# Changes to a minibinder against an HNH motif protein

The surface covered by the binder consists of one side of a helix, two stretches of loop and a short piece of strand, with exposed aromatic side chains among polar and charged ones. It belongs to an HNH endonuclease signature motif containing protein from Paenibacillaceae. The binder is a helical miniprotein of 79 residues. All structures and binding effects here come from computation, not from measurement.

Target sequence: MVKRDRNKYYDENRRNKKAAAFYHSKEWISIRLTAMIRDNYLCQNCLDVKRFVNADVVDHTLPISLRWDLRLTLNNLRSLCHACHNAKTAEDKRRYE

Starting binder sequence: MSVVERYRAKILKAAKEGKVEEIMNAIEPLDEILEEDGLEGVFKFTRTLGFLAFHSPNPKVRKAAKERSKKFLKALNEQ

In silico complex, binder last:
């Protein structure tokens, strides 16, 4: 019981530090720019419903916690506004947790 | 040279020279771009505004570019 709880905490902390390091990486900053240029700085989910809304973030379609190998894969990146990103984050929790 | 390209050139020059107020003035003209270059020009300029909103080293420029982009995008949404 206690050992499992401690291992879960330790694993989450390692993932958080790994993710934080990735999001500060030169590779991330570079591919994020590429994705935003591809997406014309627009939220792609809003564009799918014919609305032109500014992007706020570049989102990983498959989260890096699930598919670390796709963290720098352009096809796994999608520019979203905050509203669409929040909705997608909530959906990810239901789907993968 | 299109109106969009003329303003884009002004923005690039002002950014290289650190002239924030010149950037602030060069992002304002929606009506001129729409009238002379049409909706295609409006769309092209939103890409320049998007770049400024995310990448300008000056927070005043980033904020102004984002707010101005909303007005350009409103014009696209109203077609």
């Amino acid at each position: 019981m206690v050992k499992r709880d401690r291992n879960k905490y330790y694993d989450e902390n390692r993932r958080n530090k790994k993710a934080a390091a990735f999001y500060h990486s030169k590779e991330w900053i570079s591919i994020r720019l590429t994705a935003m240029i591809r997406d014309n700085y627009l939220c792609q989910n809003c564009l799918d419903v014919k609305r032109f809304v500014n992007a706020d973030v570049v989102d990983h379609t498959l989260p890096i916690s699930l598919r670390w190998d796709l963290r720098l894969t352009l096809n796994n990146l999608r520019s979203l506004c905050h509203a669409c990103h929040n909705a997608k984050t909530a959906e990810d929790k239901r789907r993968y947790e | 040279m299109s109106v969009v390209e003329r303003y884009r050139a002004k923005i690039l020059k002002a950014a290289k020279e650190g002239k924030v107020e010149e950037i602030m003035n060069a992002i304002e003209p929606l009506d001129e771009i729409l009238e002379e270059d049409g909706l295609e020009g409006v769309f092209k300029f939103t890409r320049t505004l998007g770049f400024l909103a995310f990448h300008s080293p000056n927070p005043k420029v980033r904020k102004a570019a984002k707010e101005r982009s909303k007005k350009f995008l409103k014009a696209l949404n109203e077609q």

Two binder helices form the interface. On helix 4, F51, F54 and H55 gather around target Y41, while F43 and R47 lie against target N40. On helix 5, L73, L76 and N77 meet target F52, with N77 also hydrogen bonding to its backbone. Binder S69 hydrogen bonds to target N54, and binder K66 forms a salt bridge with target D56.

Each variant is made from, and compared with, the reference: the best design so far, initially the starting binder. All changes are in the binder.

## F54R + L76A

F54R + L76A greatly reduces predicted binding. Binder F54 rests against target M36, Y41, A55 and D56. Arginine gives up that packing for a hydrogen bond to the D56 backbone and puts a positive charge near target R32. Binder F51 also loses its packing with target Y41, and binder H55 its hydrogen bond. Since A76 still reaches target F52, position 54 is the likelier cause, though the changes are not separated.

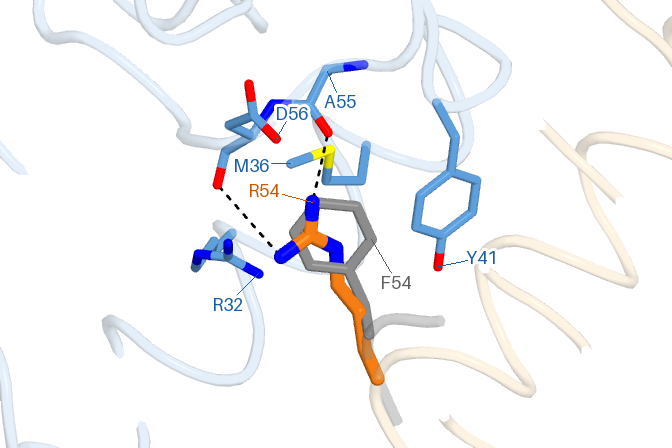
F54R, with the old side chain in gray, the new one in orange, and target R32, M36, Y41, A55 and D56 in blue. Only one of the repeated predictions is pictured each time, with dashes for its possible hydrogen bonds; some don't hold up in repeat predictions, and the text doesn't count them.

## K66R

With K66R, predicted binding is improved. On helix 5, arginine keeps the salt bridge that lysine makes with target D56, and adds packing against target N54 and a hydrogen bond to the backbone of target A55. Its broad guanidinium group probably lets it serve several partners at once. This variant becomes the reference.

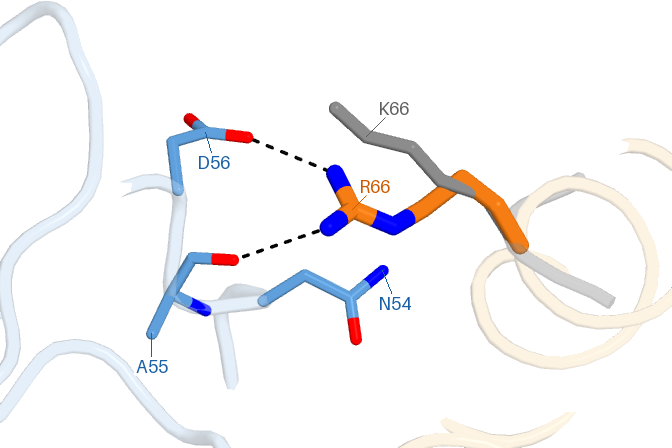
K66R beside target N54, A55 and D56.

## R66Y + S69A + N77F

Predicted binding is sharply reduced by R66Y + S69A + N77F. The binder cannot be placed reliably, so its new contacts are unknown. The changes remove the groups on helix 5 that pair with target D56, target N54 and the backbone of target F52. Losing these polar anchors together may explain the result.

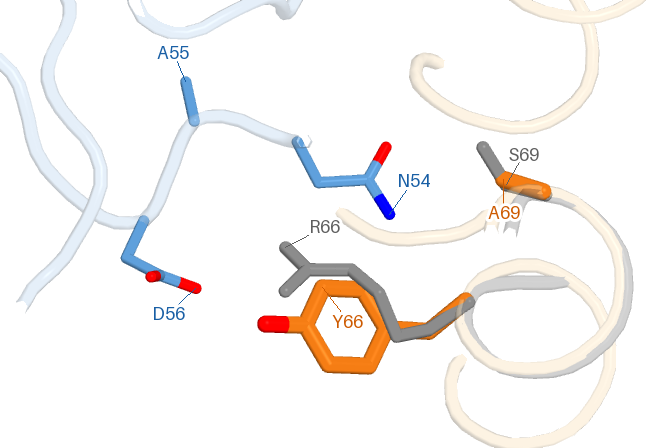
R66Y and S69A, laid onto the earlier design's pose, with target N54, A55 and D56.

## S69N

S69N reduces predicted binding. Asparagine hydrogen bonds to target N54 just as serine does, but binder R66 no longer lies against N54. The larger side chain may crowd its neighbor one helical turn away.

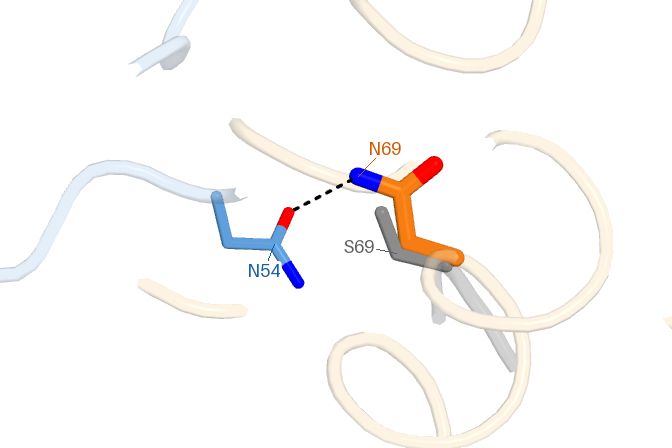
S69N next to target N54.

## R47E + N77E

For R47E + N77E, predicted binding is greatly reduced, and no dependable model of the complex emerges. In the reference, R47 contacts target N40 and N77 bonds to the backbone of target F52. Charged glutamate cannot donate a hydrogen bond as asparagine can, and at position 47 it reverses the charge. Either change could be responsible.

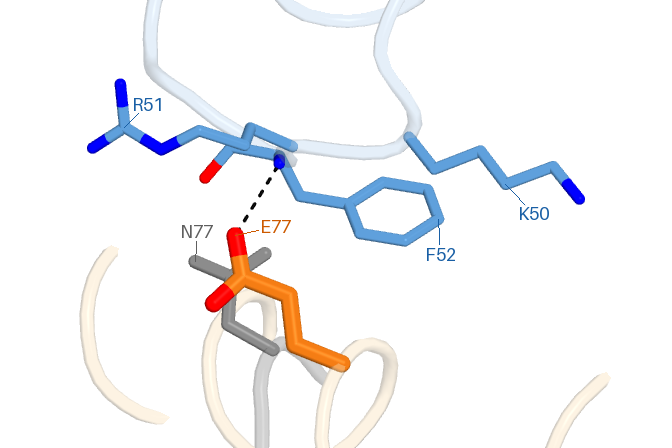
N77E with target K50, R51 and F52.

## F54M + N77M

F54M + N77M strongly reduces predicted binding and leaves the binder's position uncertain. Flexible methionine replaces both the ring that meets target M36 and Y41 and the amide that bonds to target F52. It can offer hydrophobic contact, but probably reproduces neither the flat shape of the one nor the hydrogen bonding of the other.

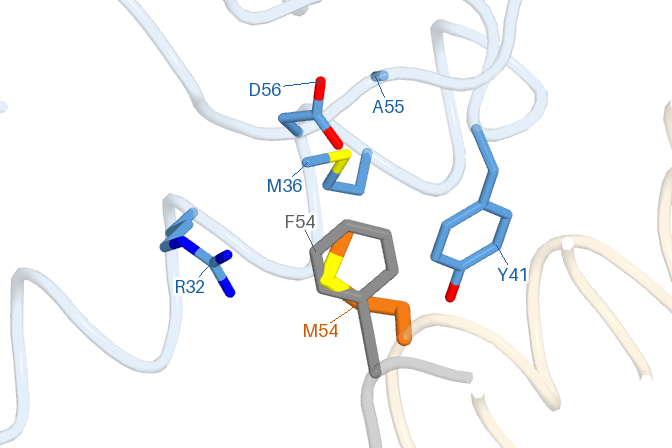
F54M among target R32, M36, Y41, A55 and D56.

## G50I + K70Q + L76Y

Predicted binding is reduced with G50I + K70Q + L76Y. Whereas G50 only grazes target Y41, isoleucine reaches target N40, L42 and F52. Binder Y76 stays against target F52 and adds a hydrogen bond to the backbone of target K50, while position 70 loses its faint contact with target N54. The binder also sits differently, which suggests that the added bulk makes its new contacts at the expense of the original fit.

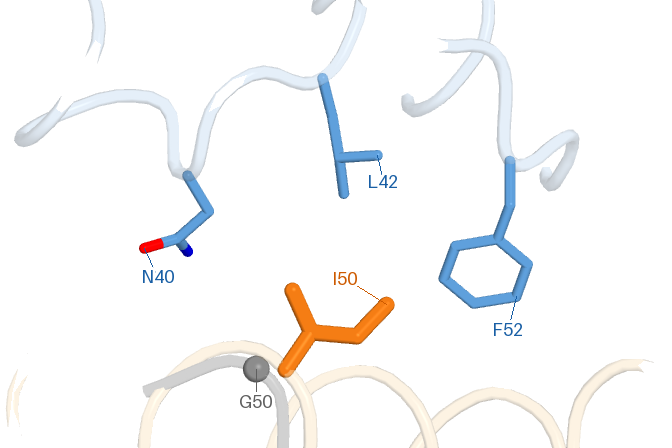
G50I, with the old binder laid onto the new pose, near target N40, L42 and F52.

## R66E

R66E alone greatly reduces predicted binding. The salt bridge to target D56 gives way to two neighboring negative charges, and the contacts with target N54 and A55 disappear. Arginine ranks above lysine here and far above glutamate, consistent with a preference for positive charge opposite D56.

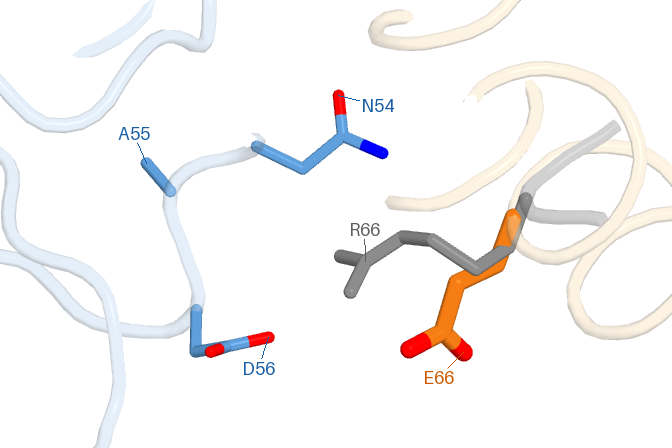
R66E with target N54, A55 and D56.

## H55Y

H55Y leaves predicted binding essentially unchanged. Tyrosine keeps the contact with target L33 but loses histidine's packing and hydrogen bond with target Y41. The contacts do not explain why this loss is tolerated. The reference keeps H55.

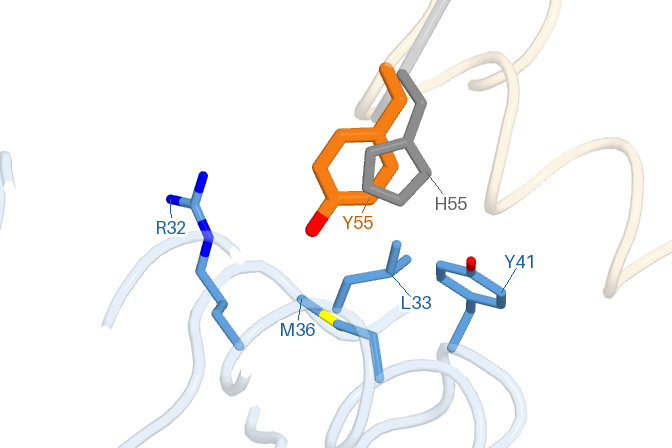
H55Y near target R32, L33, M36 and Y41.

## F51N

With F51N, predicted binding is reduced. Asparagine still lies against target Y41 and even adds a hydrogen bond to it. That bond apparently does not make up for the broad nonpolar face of phenylalanine.

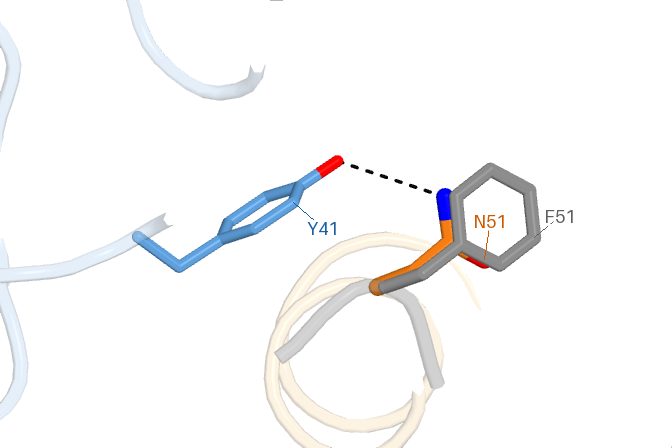
F51N beside target Y41.

## F51Y + N77T

A large reduction in predicted binding follows F51Y + N77T. There is no trustworthy placement from which to read new contacts. Tyrosine retains the ring that meets target Y41, whereas the shorter, branched threonine may fail to reach the backbone of target F52. This makes N77T the more plausible cause, without isolating it.

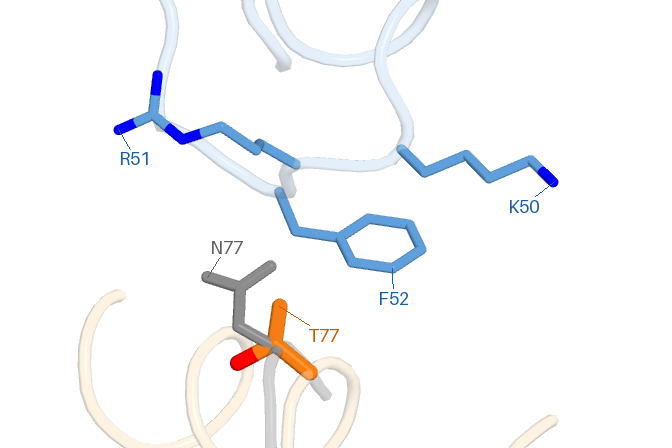
N77T with target K50, R51 and F52.

## F43L + F54S

F43L + F54S reduces predicted binding. In the reference, F43 touches target N40, L42 and F52, and leucine retains only F52. Serine at 54 hardly reaches target Y41 and gives up the packing with target M36, A55 and D56. Binder H55 also loses target Y41, and R66 loses its backbone hydrogen bond. New contacts from binder R47 to target Y41 and from binder F51 to target L33 seem insufficient to compensate.

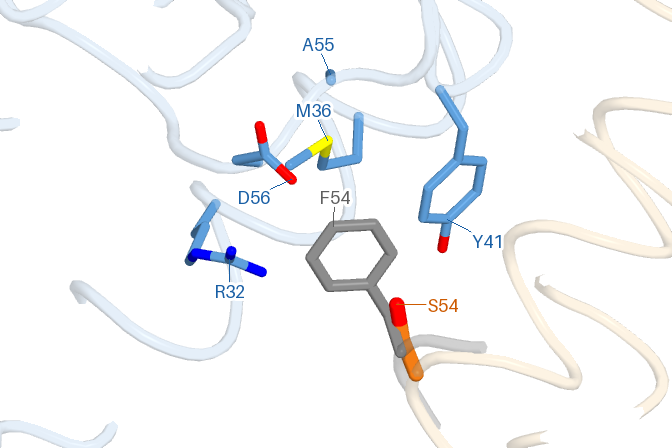
F54S among target R32, M36, Y41, A55 and D56.

## F43L + F54Q + H55E

F43L + F54Q + H55E improves predicted binding. Binder Q54 preserves packing with target M36 and Y41 while hydrogen bonding to target R32 and the backbone of target A55. Binder E55 keeps histidine's contacts with target L33 and Y41, including the hydrogen bond, and adds a salt bridge to R32.

L43 again touches only target F52, and R66 loses its contacts with target N54 and A55. Engaging the positive R32 with an amide and an acid probably outweighs these losses, though no single change can be credited. All three pass into the new reference.

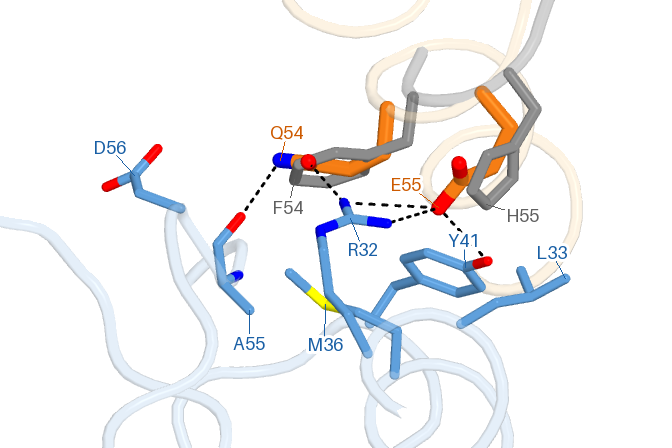
F54Q and H55E with target R32, L33, M36, Y41, A55 and D56.

## E55K + N77K

Predicted binding is greatly reduced by E55K + N77K, and the arrangement of the complex is unresolved. Lysine at 55 would face target R32 with a like charge in place of a salt bridge. At 77 it replaces the short amide bonded to the backbone of target F52. Both may contribute.

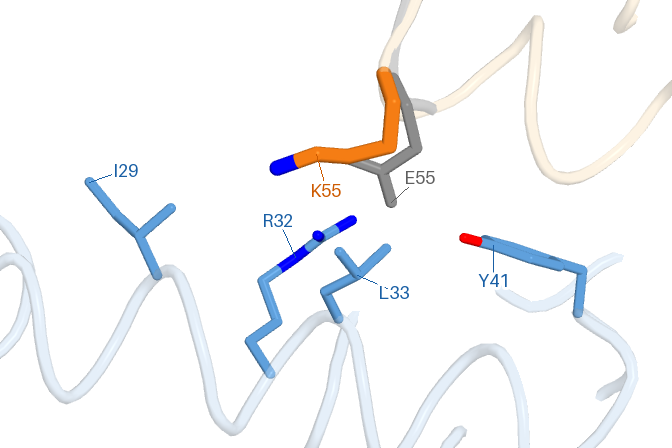
E55K, laid onto the earlier design's pose, with target I29, R32, L33 and Y41.

## Q54W + N77W

Q54W + N77W severely reduces predicted binding, leaving no reliable bound structure. Bulky rings replace two amides that hydrogen bond to target R32 and the backbones of target A55 and F52. Lost bonds and crowding are both plausible. Aromatic character at 54 is unlikely to be the whole problem, since phenylalanine fits there in earlier references.

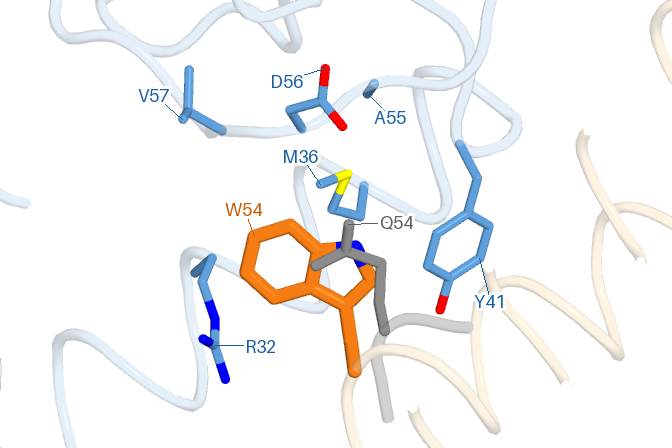
Q54W among target R32, M36, Y41, A55, D56 and V57.

## F51Y + R68Q

With F51Y + R68Q, predicted binding is improved. Tyrosine stays against target Y41 and extends to target L33. Along helix 4, T46 gains contact with target L42 and R47 with target I37, while L43 leaves target F52 and Q54 leaves target M36.

Position 68 has no lasting target contact before or after, so Y51 is the more direct explanation, although Q68 could act indirectly. The result also adds to the suspicion of N77T in the earlier F51Y + N77T variant. Both F51Y and R68Q join the reference.

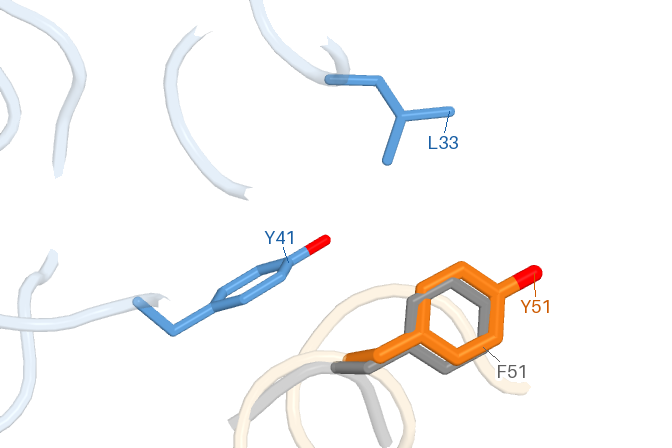
F51Y beside target L33 and Y41.

## Y51W + Q54E + E55S

Y51W + Q54E + E55S reduces predicted binding. The salt bridge with target R32 moves to E54, which lacks glutamine's hydrogen bond to the backbone of target A55. Binder S55 only brushes target L33 and makes no bond to target Y41. Tryptophan keeps Y41 but loses L33, and binder R47 loses target I37. Charge pairing alone appears not to replace the surrounding packing and hydrogen bonds.

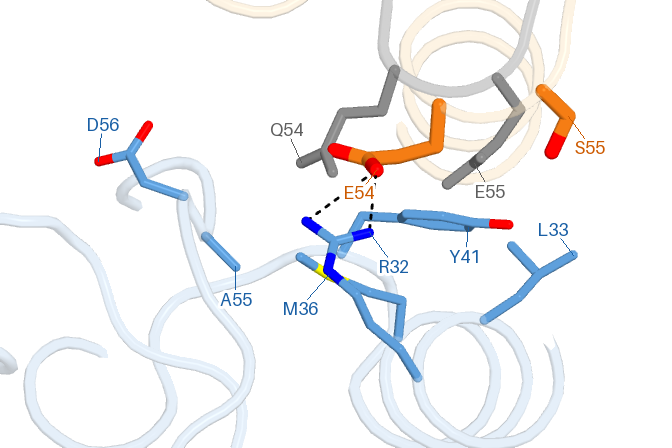
Q54E and E55S with target R32, L33, M36, Y41, A55 and D56.

## R47Y + K70N

Predicted binding is reduced for R47Y + K70N. Like arginine, tyrosine lies across target I37, N40 and Y41, but it lacks the hydrogen bond to N40, and binder Y51 loses target L33. Binder N70 turns a marginal contact with target N54 into a hydrogen bond, which apparently does not offset the losses on helix 4.

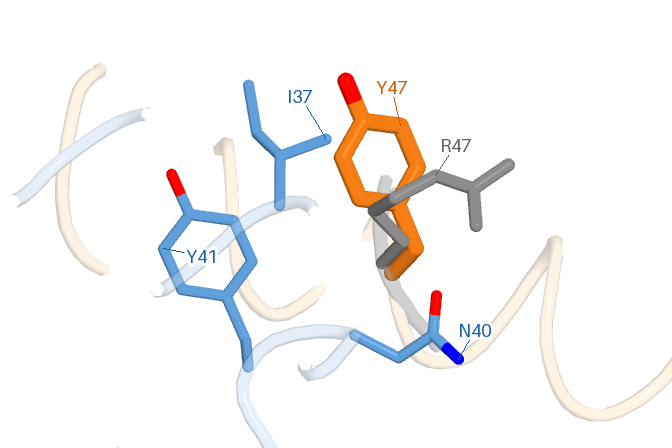
R47Y with target I37, N40 and Y41.

## F43L + F51Y + F54Q + H55E + K66R + R68Q

The best design overall carries these six changes. Its predicted binding is greatly improved over the starting binder, and its interface is modelled with confidence.

Final binder sequence: MSVVERYRAKILKAAKEGKVEEIMNAIEPLDEILEEDGLEGVLKFTRTLGYLAQESPNPKVRKAAREQSKKFLKALNEQ

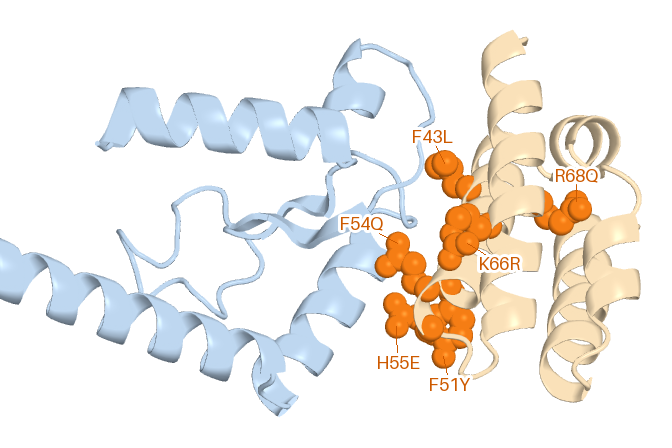
The whole final complex, with the target in pale blue, the binder in pale orange and the side chains that differ from the start as orange spheres.

## What this target wants from a binder

On helix 4, the predictions favor side chains that combine packing with polar bonds. Tyrosine at 51 spans target L33 and Y41. Glutamine at 54 and glutamate at 55 engage target R32 while also bonding to the target's A55 backbone and Y41, respectively. Arginine at 47 covers target I37, N40 and Y41 and bonds to N40, with binder T46 resting on target L42.

On helix 5, the favored design keeps leucines at 73 and 76 against target F52, a small serine at 69 for target N54, and asparagine at 77 for the F52 backbone. Every variant that replaces N77 loses a reliable placement, although each also carries another change. Arginine is the preferred residue among those tried at 66, near target D56, even though it is not among the final design's steady contacts.

The predictions argue against positive charge facing target R32, negative charge at 66, and small polar residues in place of the larger side chains at 51, 54 and 55. Added bulk at 50 and 76 is also suspect, though it is tested only in combination. In several variants a new hydrogen bond fails to improve predicted binding when the existing fit is disturbed.